Designing a minibinder against Rhodopseudomonas CbpM

The target was the chaperone modulatory protein CbpM from Rhodopseudomonas, possibly a single domain of it. Its site was a largely hydrophobic helical surface bordered by loops and charged side chains. All structures and binding outcomes here came from computation rather than experiment.

Target sequence: MSGSDDVMQVWLDVGLDGSVTLPAACLAAAQLEPGGRVMVRVVDGVVQILSHMTLAMEIQRMIEKGIDPGPVLKDLPGVDGLIVERRLEFLREKPEFGAQHHAAE

Starting 90-residue binder: SKKKLKELLNELEKEAKKVVGEEEYNKYFGKMIKYIKKQSDPEKIKLVLEALAIVFDGLYVRYRYKGADEKILKKLKELSEKTKEFIKEQ

Folding the sequences together gives this model.
């Protein structure tokens, strides 16, 4: 029994547009569906990528253990809100990309 | 109202079990449904109902990826929308 044998680790390049391509093995291990939507959250400098179903299981486990899920649910941002905020921050740091994108006719 | 909430939860339980079966119902929904049934705080009820709507949307994506019949996909979307509509009326 070894924790390190259960850990998936891979080096990926972050694109200049901020993109990262997750290998199929990462999708399978994290129960992410191709073509699906993910929730992205940043905790202590670590990017976490979650499916809706993984979030559901997290809430189910809290309830099963008698932990009130209210505080966790109240603090969770909507998926669209988090994604939109990061997209706006990216555009502000590179205004020439934003201007060209808008003027694309 | 408590009566409309009970009716909603009974419908969600029944229809979700039909779509995903009892095992997946218990995995994704069962404890949240029971939590709402025992909860009296309206804000906590609303938050967990919002989580349920999110789970139905996630199941929609999963079943679409698996090539599920359009009838199943429509039902999952309906369950999400009914839950969201109930939340807005509160």

Initially, the binder's second helix lay along the target stretch from M53 to P69, while its third reached from target L73 and K74, past H52, to the loop around E33. Each candidate carried mutations to the best binder so far, the parent sequence, and was compared with it.

The first candidate, E50->N, was predicted to bind better. The glutamate in the third helix had made no stable contact, and the asparagine only grazed target P77 and V79. Binder I54 and K84 gained packing against target L76 and V79, respectively, so removing the charge may have let this hydrophobic edge settle closer. The mutation was kept.

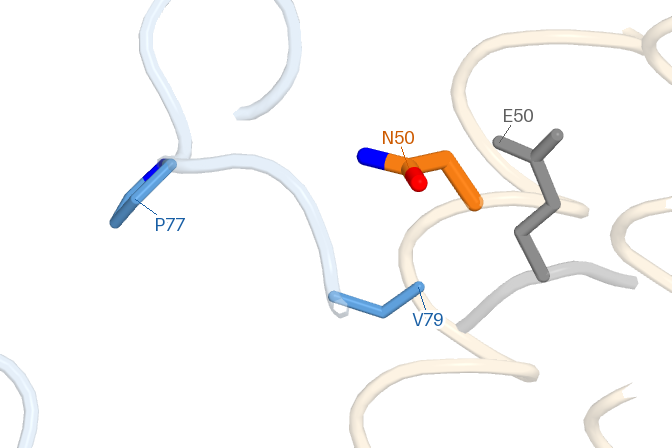
E50->N beside target P77 and V79, with the old side chain gray, the new one orange and target residues blue. These views use one predicted model apiece and draw its polar contacts as dashes; the text goes by what most predictions agree on, which may be fewer bonds.

K27->I + Y35->R + I54->L ranked far worse. In the parent sequence these positions had touched target M57, I63 and P69, and H52 and L76, respectively. The candidate could not be placed reliably, leaving the cause unresolved.

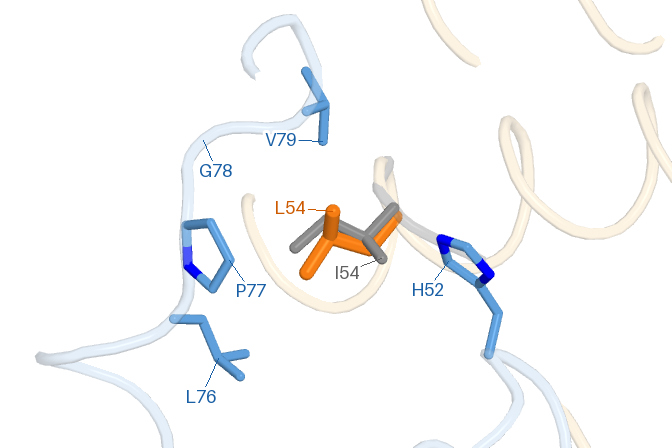
I54->L overlaid on the parent's pose, near target H52, L76 and V79.

K27->Q + M32->I + L47->F was a poorer predicted binder. The glutamine and phenylalanine preserved their predecessors' packing, but the shorter isoleucine reached only target I59 and Q60, giving up A56 and I63. Binder K31 also left target I63. Thinner packing may have outweighed new backbone hydrogen bonds to target Q60, though no mutation was tested alone.

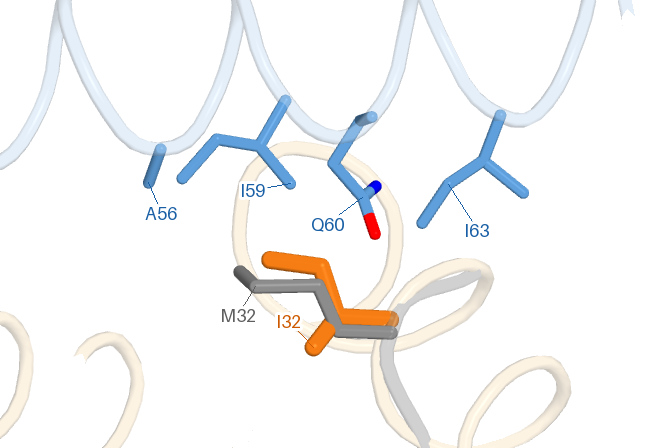
M32->I among target A56, I59, Q60 and I63.

Y28->T + G30->S + V55->W was predicted to destabilize the complex. The threonine fell short of target M57, which the tyrosine had covered, and the serine formed a backbone hydrogen bond to target Q60. The tryptophan traded target M53 for H52 and L55. Binder M32 lost much of its packing, perhaps because the bulky ring displaced the helices.

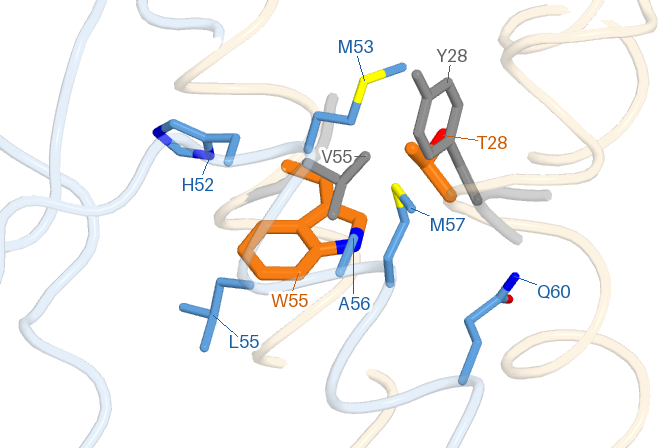
Y28->T and V55->W with target H52, M53, L55, A56 and M57.

K84->I, in the fourth helix, left predicted affinity about the same and was not kept. Both side chains rested against target V79, suggesting that the lysine's carbon chain already supplied what this peripheral contact needed.

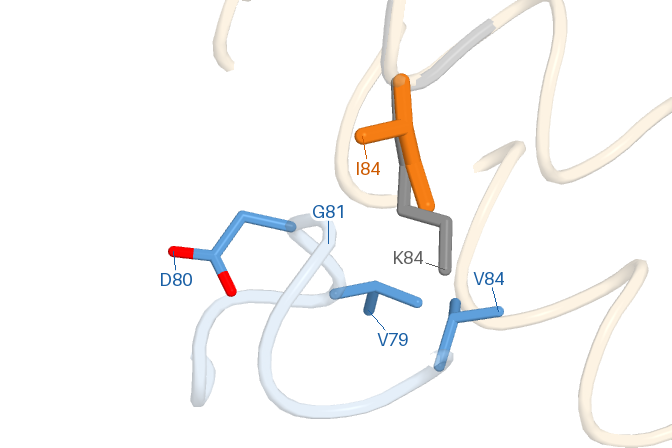
K84->I near target V79 and D80, with the old binder overlaid on the new pose.

Y28->L + A53->M + K66->H also ranked about level with the parent sequence. The leucine held target M53 but lost A56 and M57. The new methionine reached target V79 as binder K84 let go of it, and position 66 stayed marginal to target E33. Gains and losses may have cancelled, and none was carried forward.

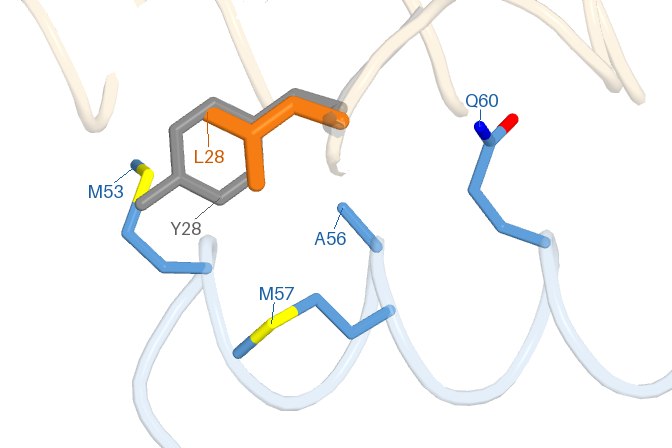
Y28->L facing target M53, A56 and M57.

K31->Y + Y35->L + L59->Y was predicted to bind much worse. The original lysine had lain along target Q60, I63 and E64, the tyrosine against I63 and P69, and the leucine against M53. No dependable model of the complex emerged, so the responsible change could not be identified.

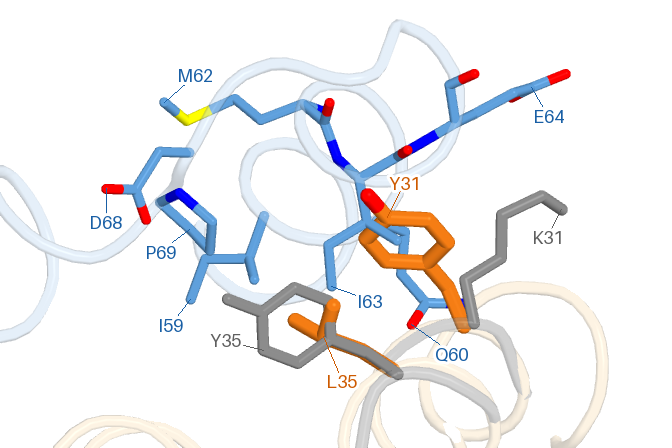
K31->Y and Y35->L overlaid on the parent's pose, near target Q60, I63, E64 and P69.

A51->F was predicted to stabilize the complex. The alanine in the third helix had only brushed target I59, L73 and L76, whereas the phenylalanine packed against them and against L55 and A56. The ring apparently filled a hydrophobic pocket that a methyl group left mostly empty, outweighing packing lost at binder I54 and V55. This became the parent sequence.

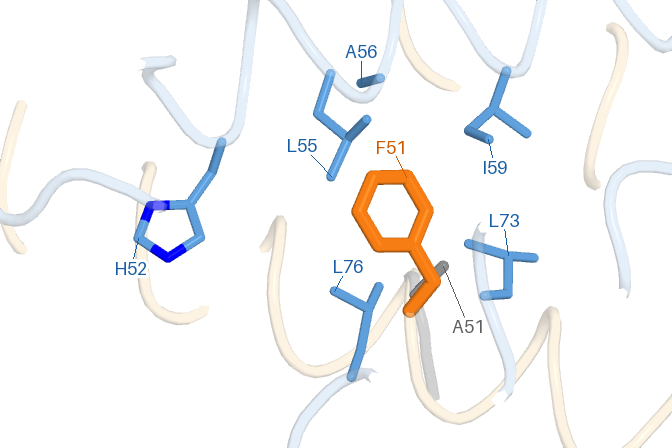
A51->F among target L55, A56, I59, L73 and L76.

With L47->Y + V48->A + I54->E, predicted affinity was higher. The tyrosine kept target L73 and K74 and exchanged G70 for V79, while position 48 remained peripheral. The glutamate replaced plain packing on target H52 with a hydrogen bond and formed a salt bridge to target R37. Binder Y35 also hydrogen-bonded to target D68. These polar pairings plausibly helped, but the mutations shared the credit and were kept together.

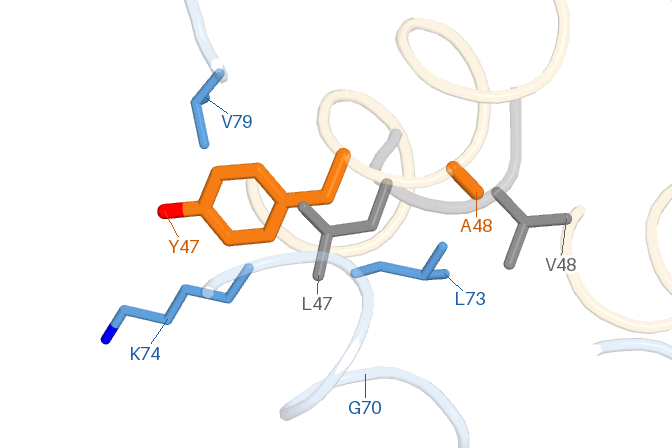
L47->Y and V48->A near target G70, L73, K74 and V79.

F29->M + R62->K + Y65->N made no real difference to predicted binding and was dropped. Position 29 remained marginal. The lysine lost the arginine's salt bridge to target E33 and its hydrogen bond to the target Q31 backbone. The asparagine replaced the tyrosine's packing with hydrogen bonds to target E33 and the P34 backbone, possibly compensating.

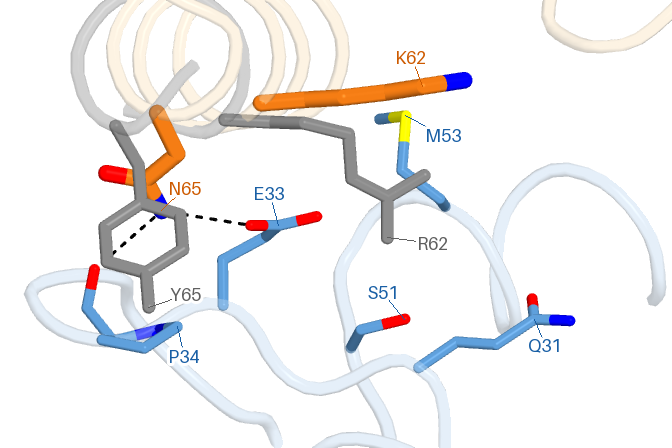
R62->K and Y65->N beside target Q31, E33, P34 and M53.

M32->I + E54->S + Y65->N was a better predicted binder and became the parent sequence. The isoleucine held target I59 and traded L73 for Q60. The serine gave up the salt bridge to target R37 but both hydrogen-bonded to and packed against H52. The asparagine again bonded to the target loop, this time with binder R62 intact. M32->I and Y65->N had each appeared in a discarded candidate, so their value may have depended on context.

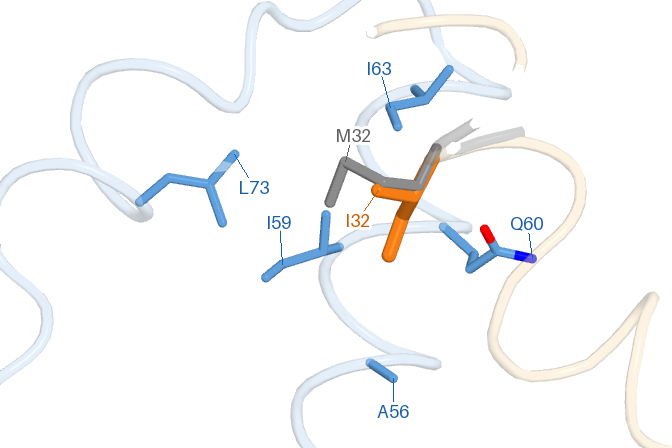
M32->I with target I59, Q60 and L73.

Y35->N + K44->R + L59->T ranked far worse. The arginine preserved the salt bridge to target D68, but the asparagine lost the tyrosine's hydrogen bond to D68 and its packing on target P69. The threonine scarcely reached target M53, where the leucine had packed. Shrinking these side chains probably loosened both helices.

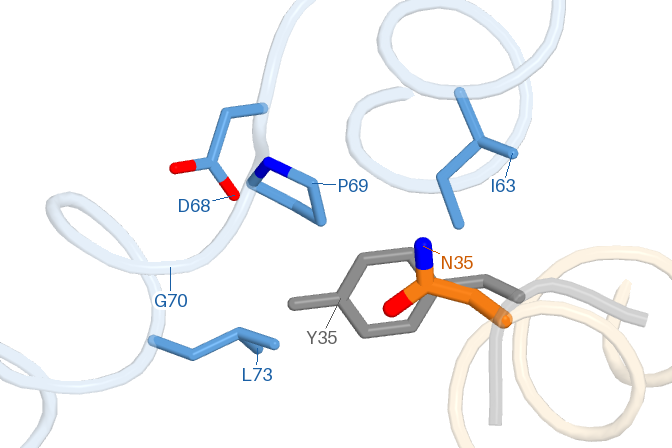
Y35->N near target I63, D68 and P69.

Y28->R sharply lowered predicted affinity. The tyrosine had covered target M53, A56 and M57, but the arginine engaged only M53, adding a hydrogen bond to its backbone. Leucine had given up the same packing in a candidate that ranked level, so placing a charge on this hydrophobic patch was probably part of the cost.

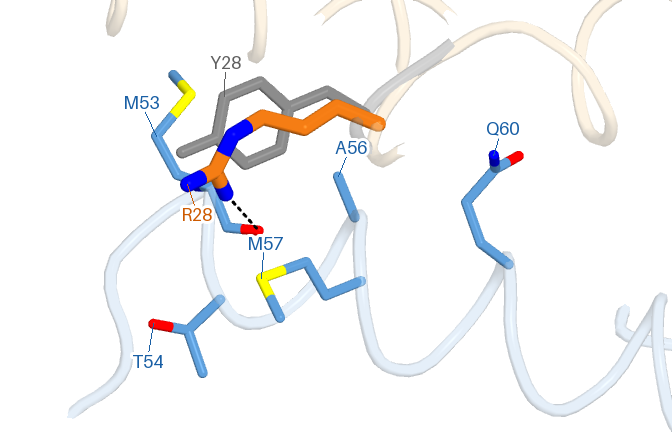
Y28->R against target M53, A56 and M57.

K31->E + A48->G + R62->W was a much poorer predicted binder. The glutamate kept the lysine's contacts but put a negative charge beside target E64. The tryptophan still packed on target E33 and M53, without the arginine's salt bridge or its hydrogen bond to target Q31. Glycine, which tends to weaken helices, stayed marginal to target L73. Any of these could have contributed.

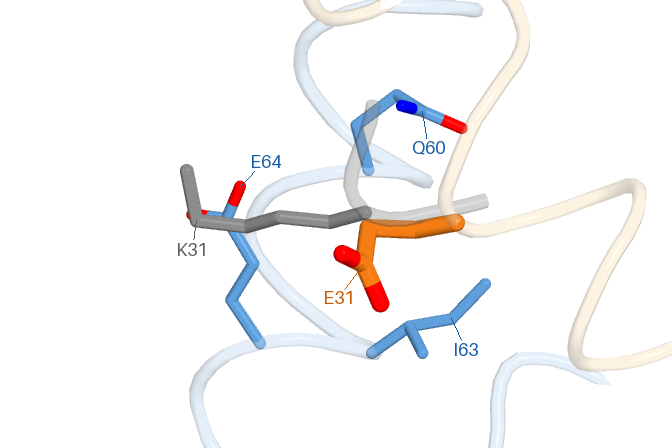
K31->E beside target Q60, I63 and E64.

V55->T was predicted to bind worse. The valine had lightly touched target H52, M53 and A56, while the threonine packed on H52 and M53 and hydrogen-bonded to H52. However, binder I32 lost its packing on target I59 and Q60, and binder K27 its backbone bond to Q60. The local gain seemed to come at the second helix's expense.

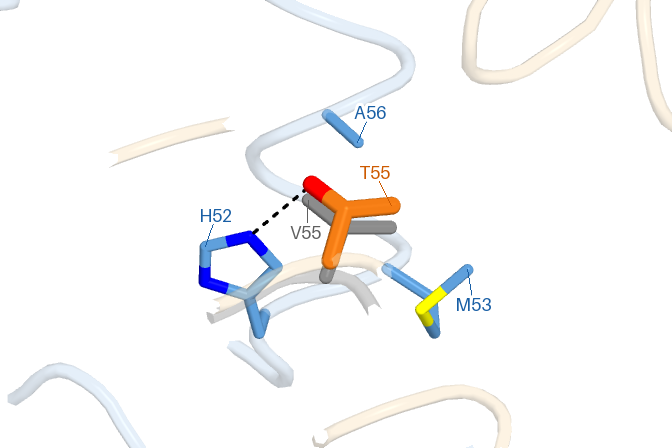
V55->T next to target H52, M53 and A56.

A48->L ranked about the same and was not adopted. The leucine packed on target L73, which the alanine had barely reached, but binder Y35 lost its hydrogen bond to target D68 and binder K31 left target I63. The extra bulk appeared merely to redistribute contacts.

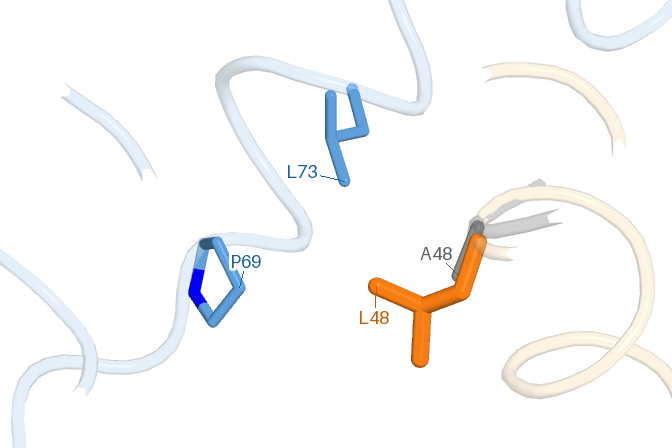
A48->L near target P69 and L73.

F51->Y was predicted to destabilize the complex greatly. The tyrosine retained most of the phenylalanine's pocket contacts but lost target L55, and binder I32 came away from target I59 and Q60. The added hydroxyl was the only chemical difference, suggesting that this hydrophobic pocket had neither room nor a partner for it.

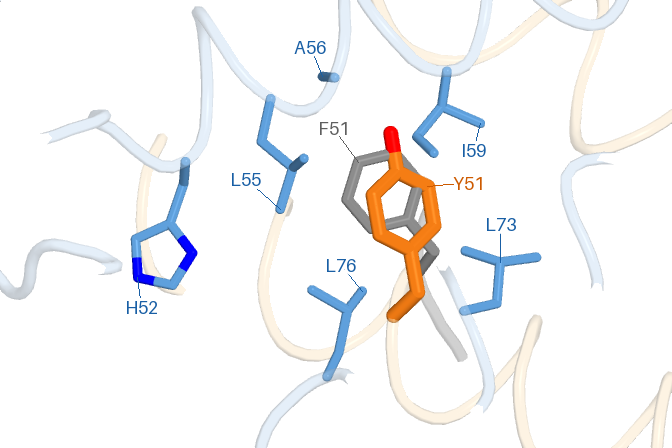
F51->Y among target L55, A56, I59, L73 and L76.

Predicted affinity was lower for K27->L + S54->H + R62->Y. The leucine still touched target M57, but the backbone bond to Q60 disappeared. The histidine exchanged the serine's hydrogen bond to target H52 for one to the P77 backbone. The tyrosine packed where the arginine had, without its polar bonds to target E33 and Q31. The lost polar pairings offered a likely, though unisolated, explanation.

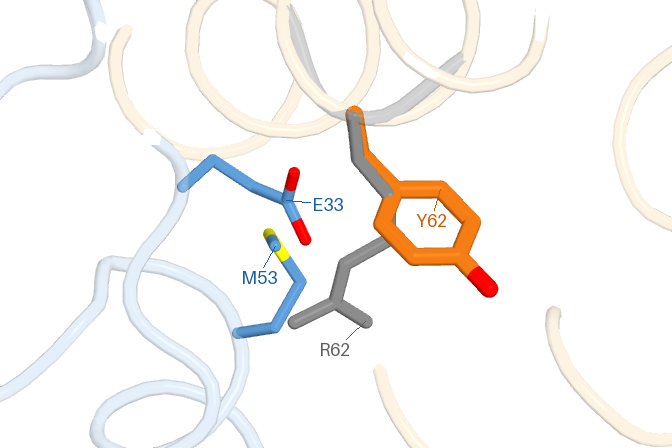
R62->Y beside target E33 and M53, with the old binder overlaid on the new pose.

Y28->N + F29->L + S54->D ranked worse. The asparagine touched target M53 but not A56 or M57, and the aspartate lacked the serine's hydrogen bond to target H52. New contacts, including a backbone bond from the leucine to target Q60 and a salt bridge between binder K31 and target E64, apparently did not compensate.

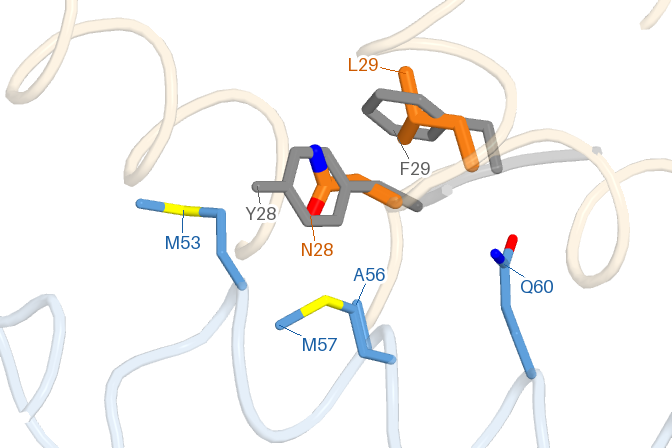
Y28->N and F29->L near target M53, A56, M57 and Q60.

The best design overall came from the M32->I + E54->S + Y65->N candidate. Relative to the start it carried M32->I + L47->Y + V48->A + E50->N + A51->F + I54->S + Y65->N, and it was predicted to bind far better, with a confidently modelled interface.

Final binder: SKKKLKELLNELEKEAKKVVGEEEYNKYFGKIIKYIKKQSDPEKIKYALNFLASVFDGLYVRYRNKGADEKILKKLKELSEKTKEFIKEQ

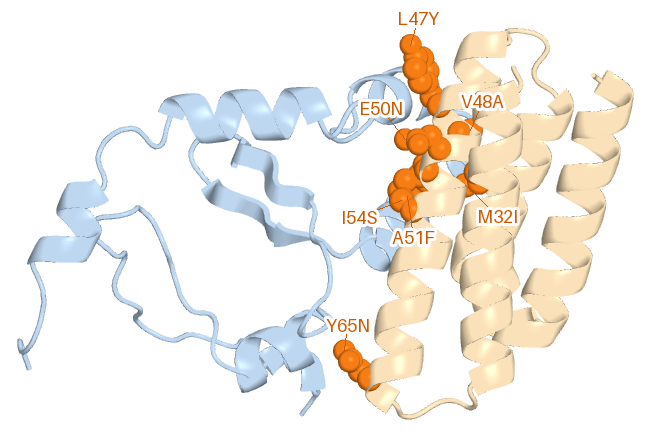
The final complex, with the target pale blue, the binder pale orange and side chains that differ from the start as orange spheres.

The predictions favored hydrophobic packing at the centre of the site. The clearest preference was for phenylalanine at binder position 51, in the pocket of target L55, A56, I59, L73 and L76, over both alanine and tyrosine. Around it, binder Y28 covered target M53, A56 and M57, I32 met target I59, Y35 spanned target I63, P69 and D68, Y47 lay on target L73 and K74, and L59 rested on target M53.

At the edges, the predictions favored complementary polar groups, though mostly on evidence from combined mutations. Binder K31 lay near target E64, K44 paired with target D68, and R62 and N65 bonded to the target loop around E33. A small hydrogen-bonding residue such as serine at binder position 54 suited target H52, and the second helix's backbone bonded to target Q60. Tested alone, neutral asparagine ranked above glutamate at binder position 50.

The single changes to avoid, by these predictions, were arginine at binder position 28 and an added hydroxyl at 51 or 55. Combinations that replaced Y35 and L59, put an acid at 31 or put an aromatic ring at 62 also ranked worse, while larger or more hydrophobic side chains at 48 and 84 brought no predicted gain.